# Reading an antibody interface on a PIN domain nuclease

The binder, an antibody Fv, covers a helical patch and adjoining loops on the PIN domain nuclease of a bacterial toxin-antitoxin system. This surface mixes nonpolar side chains with arginines and a glutamate. All structures and binding outcomes here are computed, not measured.

Target: MRQVIDASVVLAWLLAERGGEAIEADGGPYCLSSVNLAEVLTKSVDRGLAVGEVMRLMKRLPIEHHDYARDDAALSAELRTATRVHGLSLGDRACLALGERLQLRVLTADAAWAAFDLGIDVHLIR

Starting binder: VH: QVQLVQSGAEVKKPGSSVKVSCKASGYISTSYFTHWVRQAPGQGLEWIGYINVRSGKAEYNQKFKDKATITADESTNTAYMELSSLRSEDTAVYYCARHDDDRDYWGQGTLVTVSS VL: DIQMTQSPSTLSASVGDRVTITCSASSSVLFFHWYQQKPGKAPKLLIYTIDDLFSGVPARFSGSGSGTEFTLTISSLQPDDFATYYCHQRLQQPYTFGQGTKVEVK

Structure prediction before any mutation:
């Protein structure tokens, strides 16, 4: 099932955390914004993990990479008003913008996203 | 080409300290983590800790938290490990290592012998 | 702590033999590696991230596994392969090695 994933979903799989089993090699494709890829790699470096090892492991998943484009920037800005109270980052809104643009479900491990009435189909992996 | 060159072998008395150096030569573009690993005679490999040589932040195996102090000098691209209050069971070869993308570099090892 | 348990501890083999070494982790890991070490030398990376052959390592070496169970295979043992092999995880601190498997001449 083609769906959008955020950094928390990739990290849960990568780090063998609870809920990470929701993404599978024979699932997907999983659409990932380049902004969320940057988040995955940044948090991995913060944990002492080599970027090359992380990228190599991610090739095991059917990830469909999407550049963060001008239209995504516009959608991210429009989402700011609805998400401001809950403090969603630019990266979070980039993920949601991709979901809106592709008209796909968005998977996340962040329970805070379930509190929004965004008109975007958001699903929690845990 | 990256090489890790360690300081020479040391013979120390119990209760003293030793500081082992690990100098990286060549460019190291994407990883800043220098790890320290020890191997006692006839024994396996044991991770001591690492340092991010850019930030100076070190992380330790709890077993070695009171034994080892890991530091770095970014200007010389050198990491250091100081072992304090040496005992005979600290006799081992100490390796530094760096894991840089799909590249894996190890120093030649430094034998530290603790004997009276 | 993630415990890494190798089997066997020692393996006697002849040139040409197929050699299999296993490693069991106490919890699931993806940052899993195999190292080779010869006496007086630093360890050498053989297999990176479970099953990726490191640059310059002969094709007779392969890795497999998932979750908590991993295998290093040498399809046809060569004289250069008599050494000690370690599995290693870099997922959770403290980063840990298996106890080692010595492959020696029969």
């Amino acid at each position: 099932m083609r769906q959008v994933i955020d950094a928390s979903v990739v990290l849960a799989w990568l780090l063998a955390e609870r809920g990470g089993e929701a993404i599978e090699a024979d699932g997907g494709p999983y659409c990932l914004s380049s902004v969320n890829l940057a988040e995955v790699l940044t948090k991995s470096v913060d944990r002492g993990l080599a970027v090359g090892e992380v990228m190599r492991l991610m090739k095991r998943l059917p990830i469909e990479h999407h550049d963060y484009a001008r239209d995504d920037a516009a959608l991210s800005a429009e989402l700011r008003t609805a998400t401001r109270v809950h403090g969603l980052s630019l990266g979070d809104r980039a993920c949601l913008a991709l979901g809106e643009r592709l008209q796909l479900r968005v998977l996340t491990a962040d329970a805070a996203w379930a509190a929004f009435d965004l008109g975007i189909d958001v699903h929690l992996i845990r | 080409q990256v090489q890790l060159v360690q300081s020479g072998a040391e013979v120390k008395k119990p209760g003293s300290s030793v500081k082992v150096s690990c100098k990286a030569s060549g460019y190291i573009s994407t990883s800043y983590f220098t790890h320290w690993v020890r191997q006692a005679p006839g024994q396996g490999l044991e991770w001591i800790g690492y340092i991010n040589v850019r930030s100076g932040k070190a992380e330790y195996n709890q077993k070695f938290k009171d034994k080892a102090t890991i530091t770095a000098d970014e200007s010389t691209n050198t990491a250091y490990m100081e072992l304090s209050s040496l005992r005979s069971e600290d006799t081992a070869v100490y390796y530094c290592a760096r894991h840089d993308d799909d590249r894996d570099y190890w120093g030649q090892g430094t034998l530290v012998t603790v004997s009276s | 702590d993630i415990q890494m348990t190798q089997s066997p501890s020692t393996l006697s083999a002849s040139v040409g033999d197929r050699v299999t070494i296993t490693c069991s982790a106490s919890s699931s890991v993806l940052f899993f590696h195999w190292y080779q070490q010869k006496p007086g030398k630093a360890p050498k990376l053989l297999i990176y991230t479970i099953d990726d052959l490191f640059s310059g390592v002969p094709a007779r070496f392969s890795g497999s596994g998932s979750g908590t169970e991993f295998t290093l295979t040498i399809s046809s043992l060569q004289p250069d392969d008599f050494a000690t092999y370690y599995c290693h995880q870099r997922l959770q601190q403290p980063y840990t090695f298996g106890q080692g498997t010595k492959v020696e001449v029969k």

Numbering runs sequentially along each chain rather than following an antibody scheme. Binder residues are marked VH or VL, and unmarked residues belong to the target. Each round alters the template, the best design so far, and is compared with it.

## Round 1: VH p.Asp100Glu

VH Asp100, in CDR-H3, has no steady target contact. Would skipping this swap mean missing a better binder?

Result: No, predicted binding declines, and the template stands. No reliable pose emerges, and the contacts do not explain why one extra methylene matters.

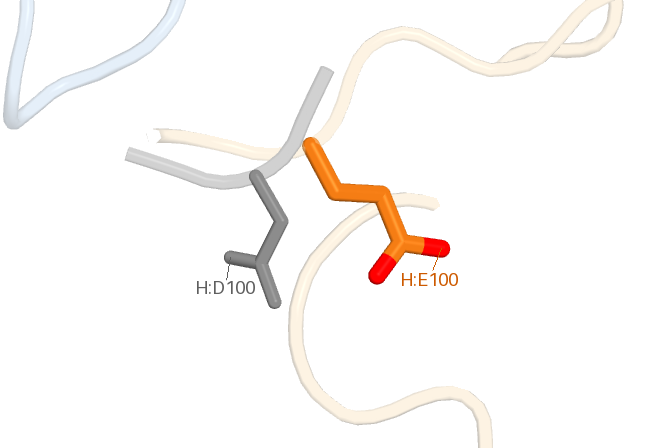
VH p.Asp100Glu, with no target residue near enough to draw; close-ups show old side chains gray, new ones orange and target residues blue. Each close-up shows one of several predicted models, with close polar atoms joined by dashes; some don't hold up in repeat predictions, and the text doesn't count them.

## Round 2: VL p.Ser28Leu

VL Ser28, in CDR-L1, grazes Ala16. Is leucine likely to harm binding?

Result: Yes, it is predicted to be harmful and is dropped. The complex has no dependable pose. This edge position may suit a small polar residue better than a bulky, greasy one.

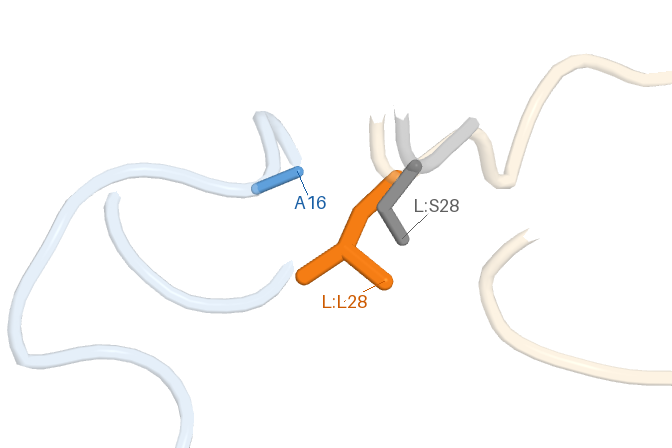
VL p.Ser28Leu beside Ala16.

## Round 3: VL p.Phe31Tyr

VL Phe31, in CDR-L1, packs against Leu14, Leu49, Glu53, Val54 and Leu57. Is adding a hydroxyl neutral for binding?

Result: No, it is predicted to be detrimental, so phenylalanine stays. The binder's placement becomes uncertain. Burying a hydroxyl in this largely nonpolar pocket probably costs water contacts without replacing them.

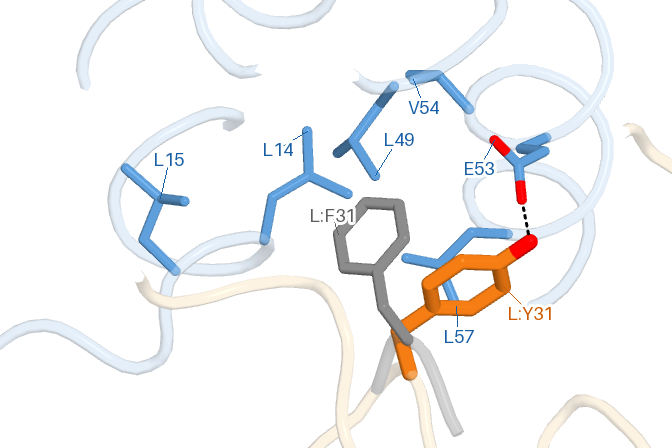
VL p.Phe31Tyr with Leu14, Leu15, Leu49, Glu53, Val54 and Leu57.

## Round 4: VL p.Leu30Ala and VL p.Leu91Phe

VL Leu30 rests on Trp13, Leu14 and Leu57, while VL Leu91, in CDR-L3, rests on Leu15. How do these swaps affect recognition?

Result: Predicted recognition suffers, and both leucines stay. No convincing pose forms. Alanine may leave a gap or phenylalanine may crowd the surface, but their effects cannot be separated.

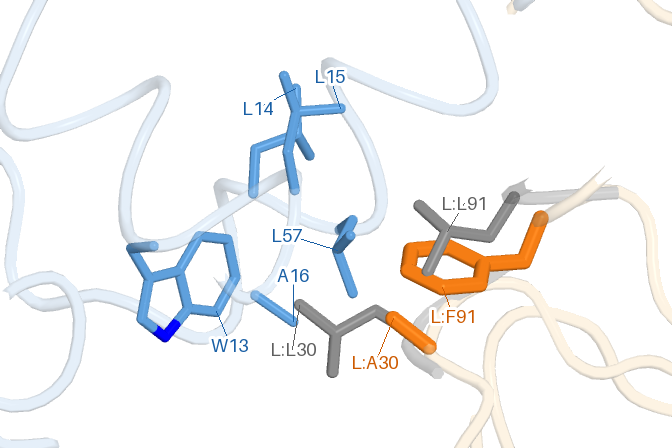
VL p.Leu30Ala and VL p.Leu91Phe near Trp13, Leu14, Leu15, Ala16 and Leu57.

## Round 5: VL p.Tyr95Phe

VL Tyr95, in CDR-L3, hydrogen-bonds to the backbone of Arg47. Does removing its hydroxyl strengthen the binder's hold?

Result: Yes, predicted binding strengthens, and this becomes the template. VL Phe95 only brushes Arg47, but VL Gln93 takes over the backbone bond, and VH Phe33 gains packing on Leu49 and Ala50. Losing the hydroxyl may let the binder settle more snugly against this loop.

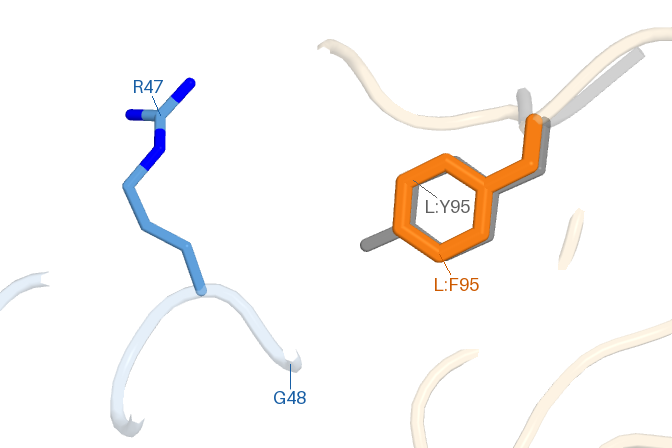
VL p.Tyr95Phe beside Arg47 and Gly48.

## Round 6: VL p.Leu30Val and VL p.Phe31Ile

Together, VL Leu30 and VL Phe31 cover Trp13, Leu14, Leu49, Glu53, Val54 and Leu57. Would smaller side chains hurt binding?

Result: Yes, they are predicted to hurt, and neither is kept. VL Val30 retains only Trp13, and VL Ile31 loses Glu53 and Val54. The VH Asp101 salt bridge to Arg56 and a VL Thr49 hydrogen bond to Arg60 also disappear. The pair probably underfills the patch.

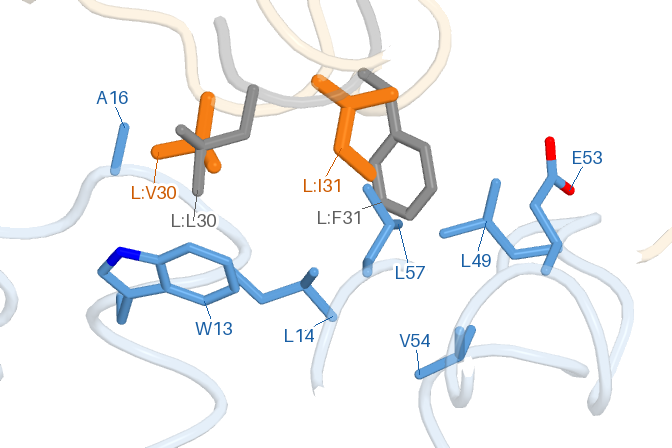
VL p.Leu30Val and VL p.Phe31Ile with Trp13, Leu14, Leu49, Val54 and Leu57.

## Round 7: VH p.Phe33Val

VH Phe33, in CDR-H1, lies against Val45, Gly48, Leu49 and Ala50. Would passing over valine mean missing a better binder?

Result: No, predicted binding falls sharply, so the template is unchanged. No trustworthy pose remains. Valine, short and branched near the backbone, may fail to reach the target loop.

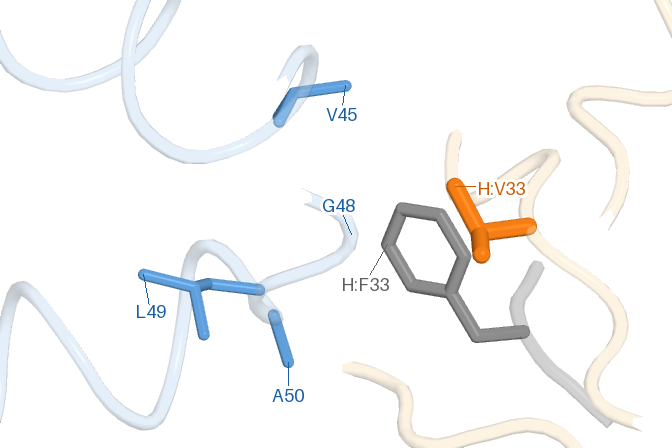
VH p.Phe33Val facing Val45, Gly48, Leu49 and Ala50.

## Round 8: VH p.Asp100Tyr and VL p.Thr49Trp

VH Asp100 now skims Ala50, Gly52 and Glu53. VL Thr49, in CDR-L2, packs on Leu57 and hydrogen-bonds to Arg60, both through its backbone and through its side chain. Are two aromatics likely to be harmful?

Result: Yes, the prediction is weaker binding, and both are discarded. VH Tyr100 just grazes Glu53. VL Trp49 adds packing on Glu53 and Arg56 but keeps only the backbone bond to Arg60. VH Asp102 gains contact with Arg56, while VH Asp101 loses its salt bridge and VL Phe31 loses Val54. The added bulk may displace useful contacts.

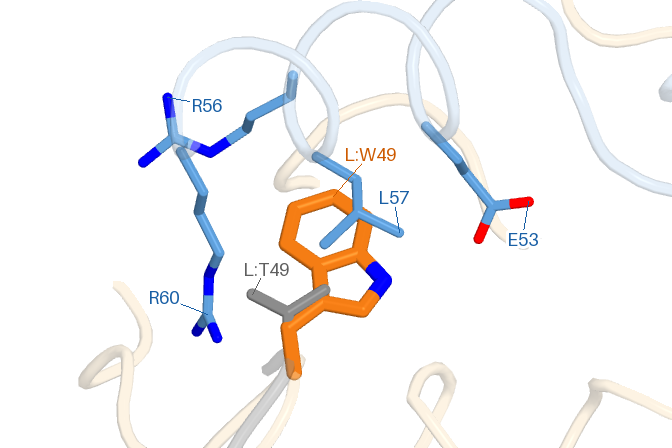
VL p.Thr49Trp with Glu53, Arg56, Leu57 and Arg60.

## Round 9: VH p.His99Ile

VH His99, in CDR-H3, lightly touches Ala50 and Glu53. Is isoleucine a neutral change?

Result: No, it is computed to be detrimental, and histidine stays. VH Ile99 brushes only Glu53, and the VH Asp101 salt bridge to Arg56 is lost. Histidine may help shape its loop.

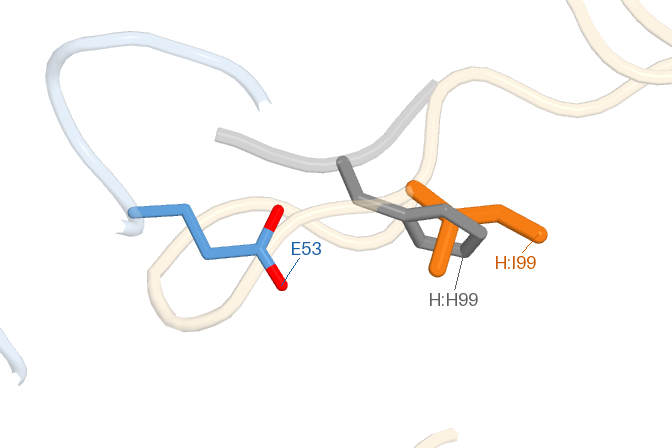
VH p.His99Ile near Glu53.

## Round 10: VH p.Phe33Leu and VH p.Asp101Gly

VH Phe33 covers Val45 and Gly48 through Ala50. VH Asp101 packs on Gly52 and pairs with Arg56. What happens to recognition?

Result: Predicted recognition improves, and both swaps enter the template. VH Leu33 packs only on Gly48, and VH Gly101 hydrogen-bonds through its backbone to Glu53. VH Asp100 now bonds to the Gly52 backbone, and VL His33 packs on and bonds to Glu53. The salt bridge goes, as does a VL Tyr48 hydrogen bond to Arg56. Glycine may let CDR-H3 approach the helix, though neither swap is tested alone.

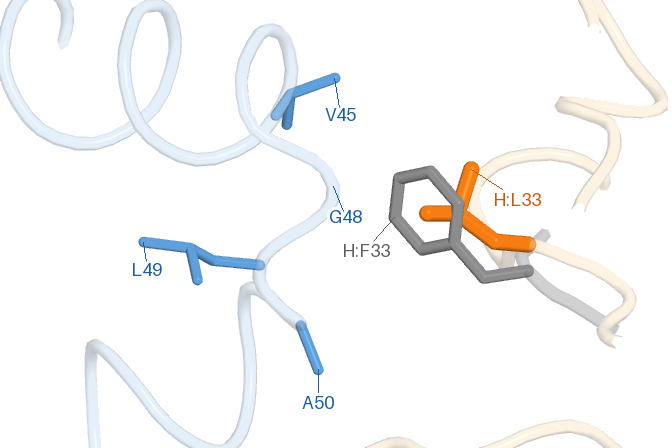
VH p.Phe33Leu facing Val45, Gly48, Leu49 and Ala50.

## Round 11: VL p.Asp51Asn and VL p.Gln93Asn

VL Asp51, in CDR-L2, forms a salt bridge with Arg60, and VL Gln93 bonds to the Arg47 backbone. Do two asparagines strengthen the hold?

Result: Yes, modelled binding strengthens, giving a new template. VL Asn51 hydrogen-bonds to Arg60, while VL Asn93 has no lasting contact. Neighbouring VL Asp52 may supply enough negative charge, but the contacts explain neither the gain nor which swap causes it.

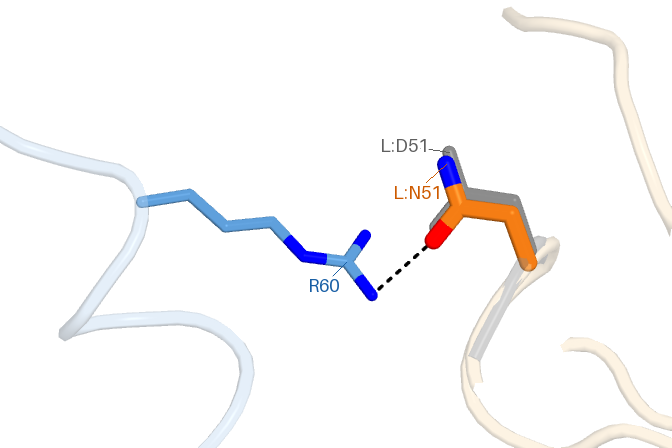
VL p.Asp51Asn beside Arg60.

## Round 12: VH p.Gly101His

The VH Gly101 backbone hydrogen-bonds to Glu53. Would adding a side chain hurt?

Result: Yes, it is predicted to hurt, so glycine stays. VH His101 packs on Gly52 and Glu53 but loses the backbone bond. Its ring may hold the loop away from the helix.

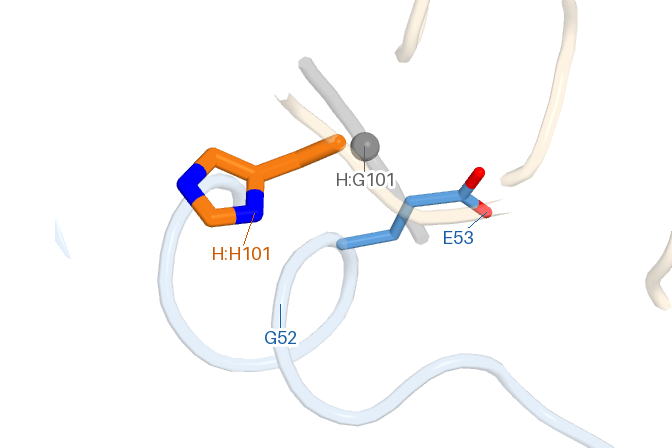
VH p.Gly101His against Gly52 and Glu53.

## Round 13: VL p.Leu91Asn and VL p.Asn93Gln

VL Leu91 packs on Leu15, while VL Asn93 makes no steady contact. Would omitting this pair mean missing a better binder?

Result: No, predicted binding declines, and the template stands. VL Asn91 bonds to the Leu14 backbone, VL Gln93 regains the Arg47 backbone, and contacts appear at Gly48, Ala50 and Arg56. However, the Leu15 packing disappears, and VL His33 and VL Thr49 let go of Glu53. These losses plausibly outweigh the gains.

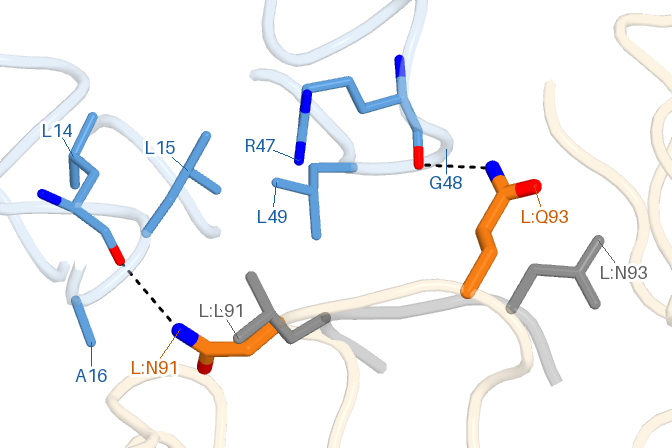
VL p.Leu91Asn and VL p.Asn93Gln near Leu14, Leu15, Arg47 and Gly48.

## Round 14: VH p.His99Tyr and VL p.Leu30Lys

VH His99 grazes Ala50 and Glu53, and VL Leu30 packs on Trp13, Leu14 and Leu57. Are these swaps likely to be harmful?

Result: Yes, predicted binding weakens, and neither is kept. Both preserve the old contacts, and VL Lys30 adds a bond to the Trp13 backbone. VH Asp100 gains Ala50 and Val51, and VL Tyr48 bonds to Arg56. The contacts do not explain the decline, although a charge on this nonpolar patch could be costly.

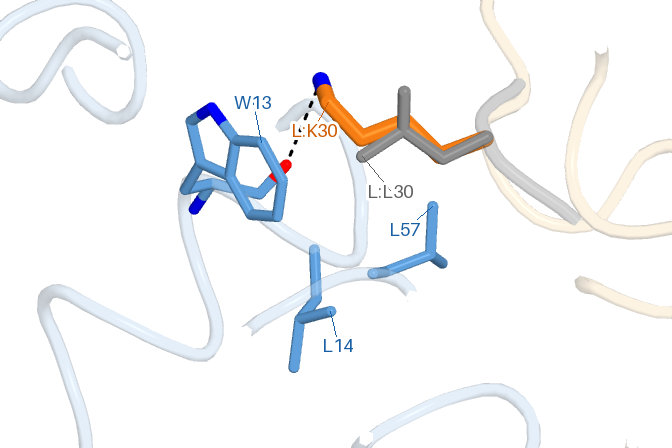
VL p.Leu30Lys with Trp13, Leu14 and Leu57.

## What this target wants

The best design comes from round 11 and is predicted to bind far better than the start, with a confidently modelled interface. It carries VH p.Phe33Leu, VH p.Asp101Gly, VL p.Asp51Asn, VL p.Gln93Asn and VL p.Tyr95Phe.

Final binder: VH: QVQLVQSGAEVKKPGSSVKVSCKASGYISTSYLTHWVRQAPGQGLEWIGYINVRSGKAEYNQKFKDKATITADESTNTAYMELSSLRSEDTAVYYCARHDGDRDYWGQGTLVTVSS VL: DIQMTQSPSTLSASVGDRVTITCSASSSVLFFHWYQQKPGKAPKLLIYTINDLFSGVPARFSGSGSGTEFTLTISSLQPDDFATYYCHQRLQNPFTFGQGTKVEVK

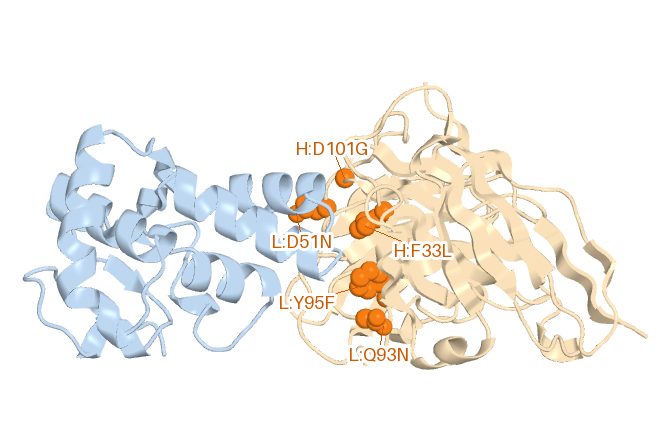
The final complex, with the target pale blue, the binder pale orange and side chains that differ from the start as orange spheres.

The predictions favor a well-filled nonpolar core, with VL Leu30, VL Phe31 and VL Leu91 covering Trp13, Leu14, Leu15, Leu49, Val54 and Leu57. VH Leu33 and VH Tyr50 rest on Gly48, and phenylalanine is preferred to tyrosine at VL 95.

They also favor polar partners along the helix. Glu53 meets VL Arg90, VL His33 and the VH Gly101 backbone, while VH Asp100 bonds to the Gly52 backbone. Acidic VL Asp52 pairs with Arg56 and Arg60, and neutral VL Thr49 and VL Asn51 hydrogen-bond to Arg60.

The predictions argue against shrinking the core side chains or making them polar, against valine at VH 33, and against bulk at VL 28 or VH 101. Designs replacing VH His99 or VH Asp100 also fare worse. Where swaps come in pairs, the evidence applies to the pair, and extra contacts alone do not signal better predicted binding.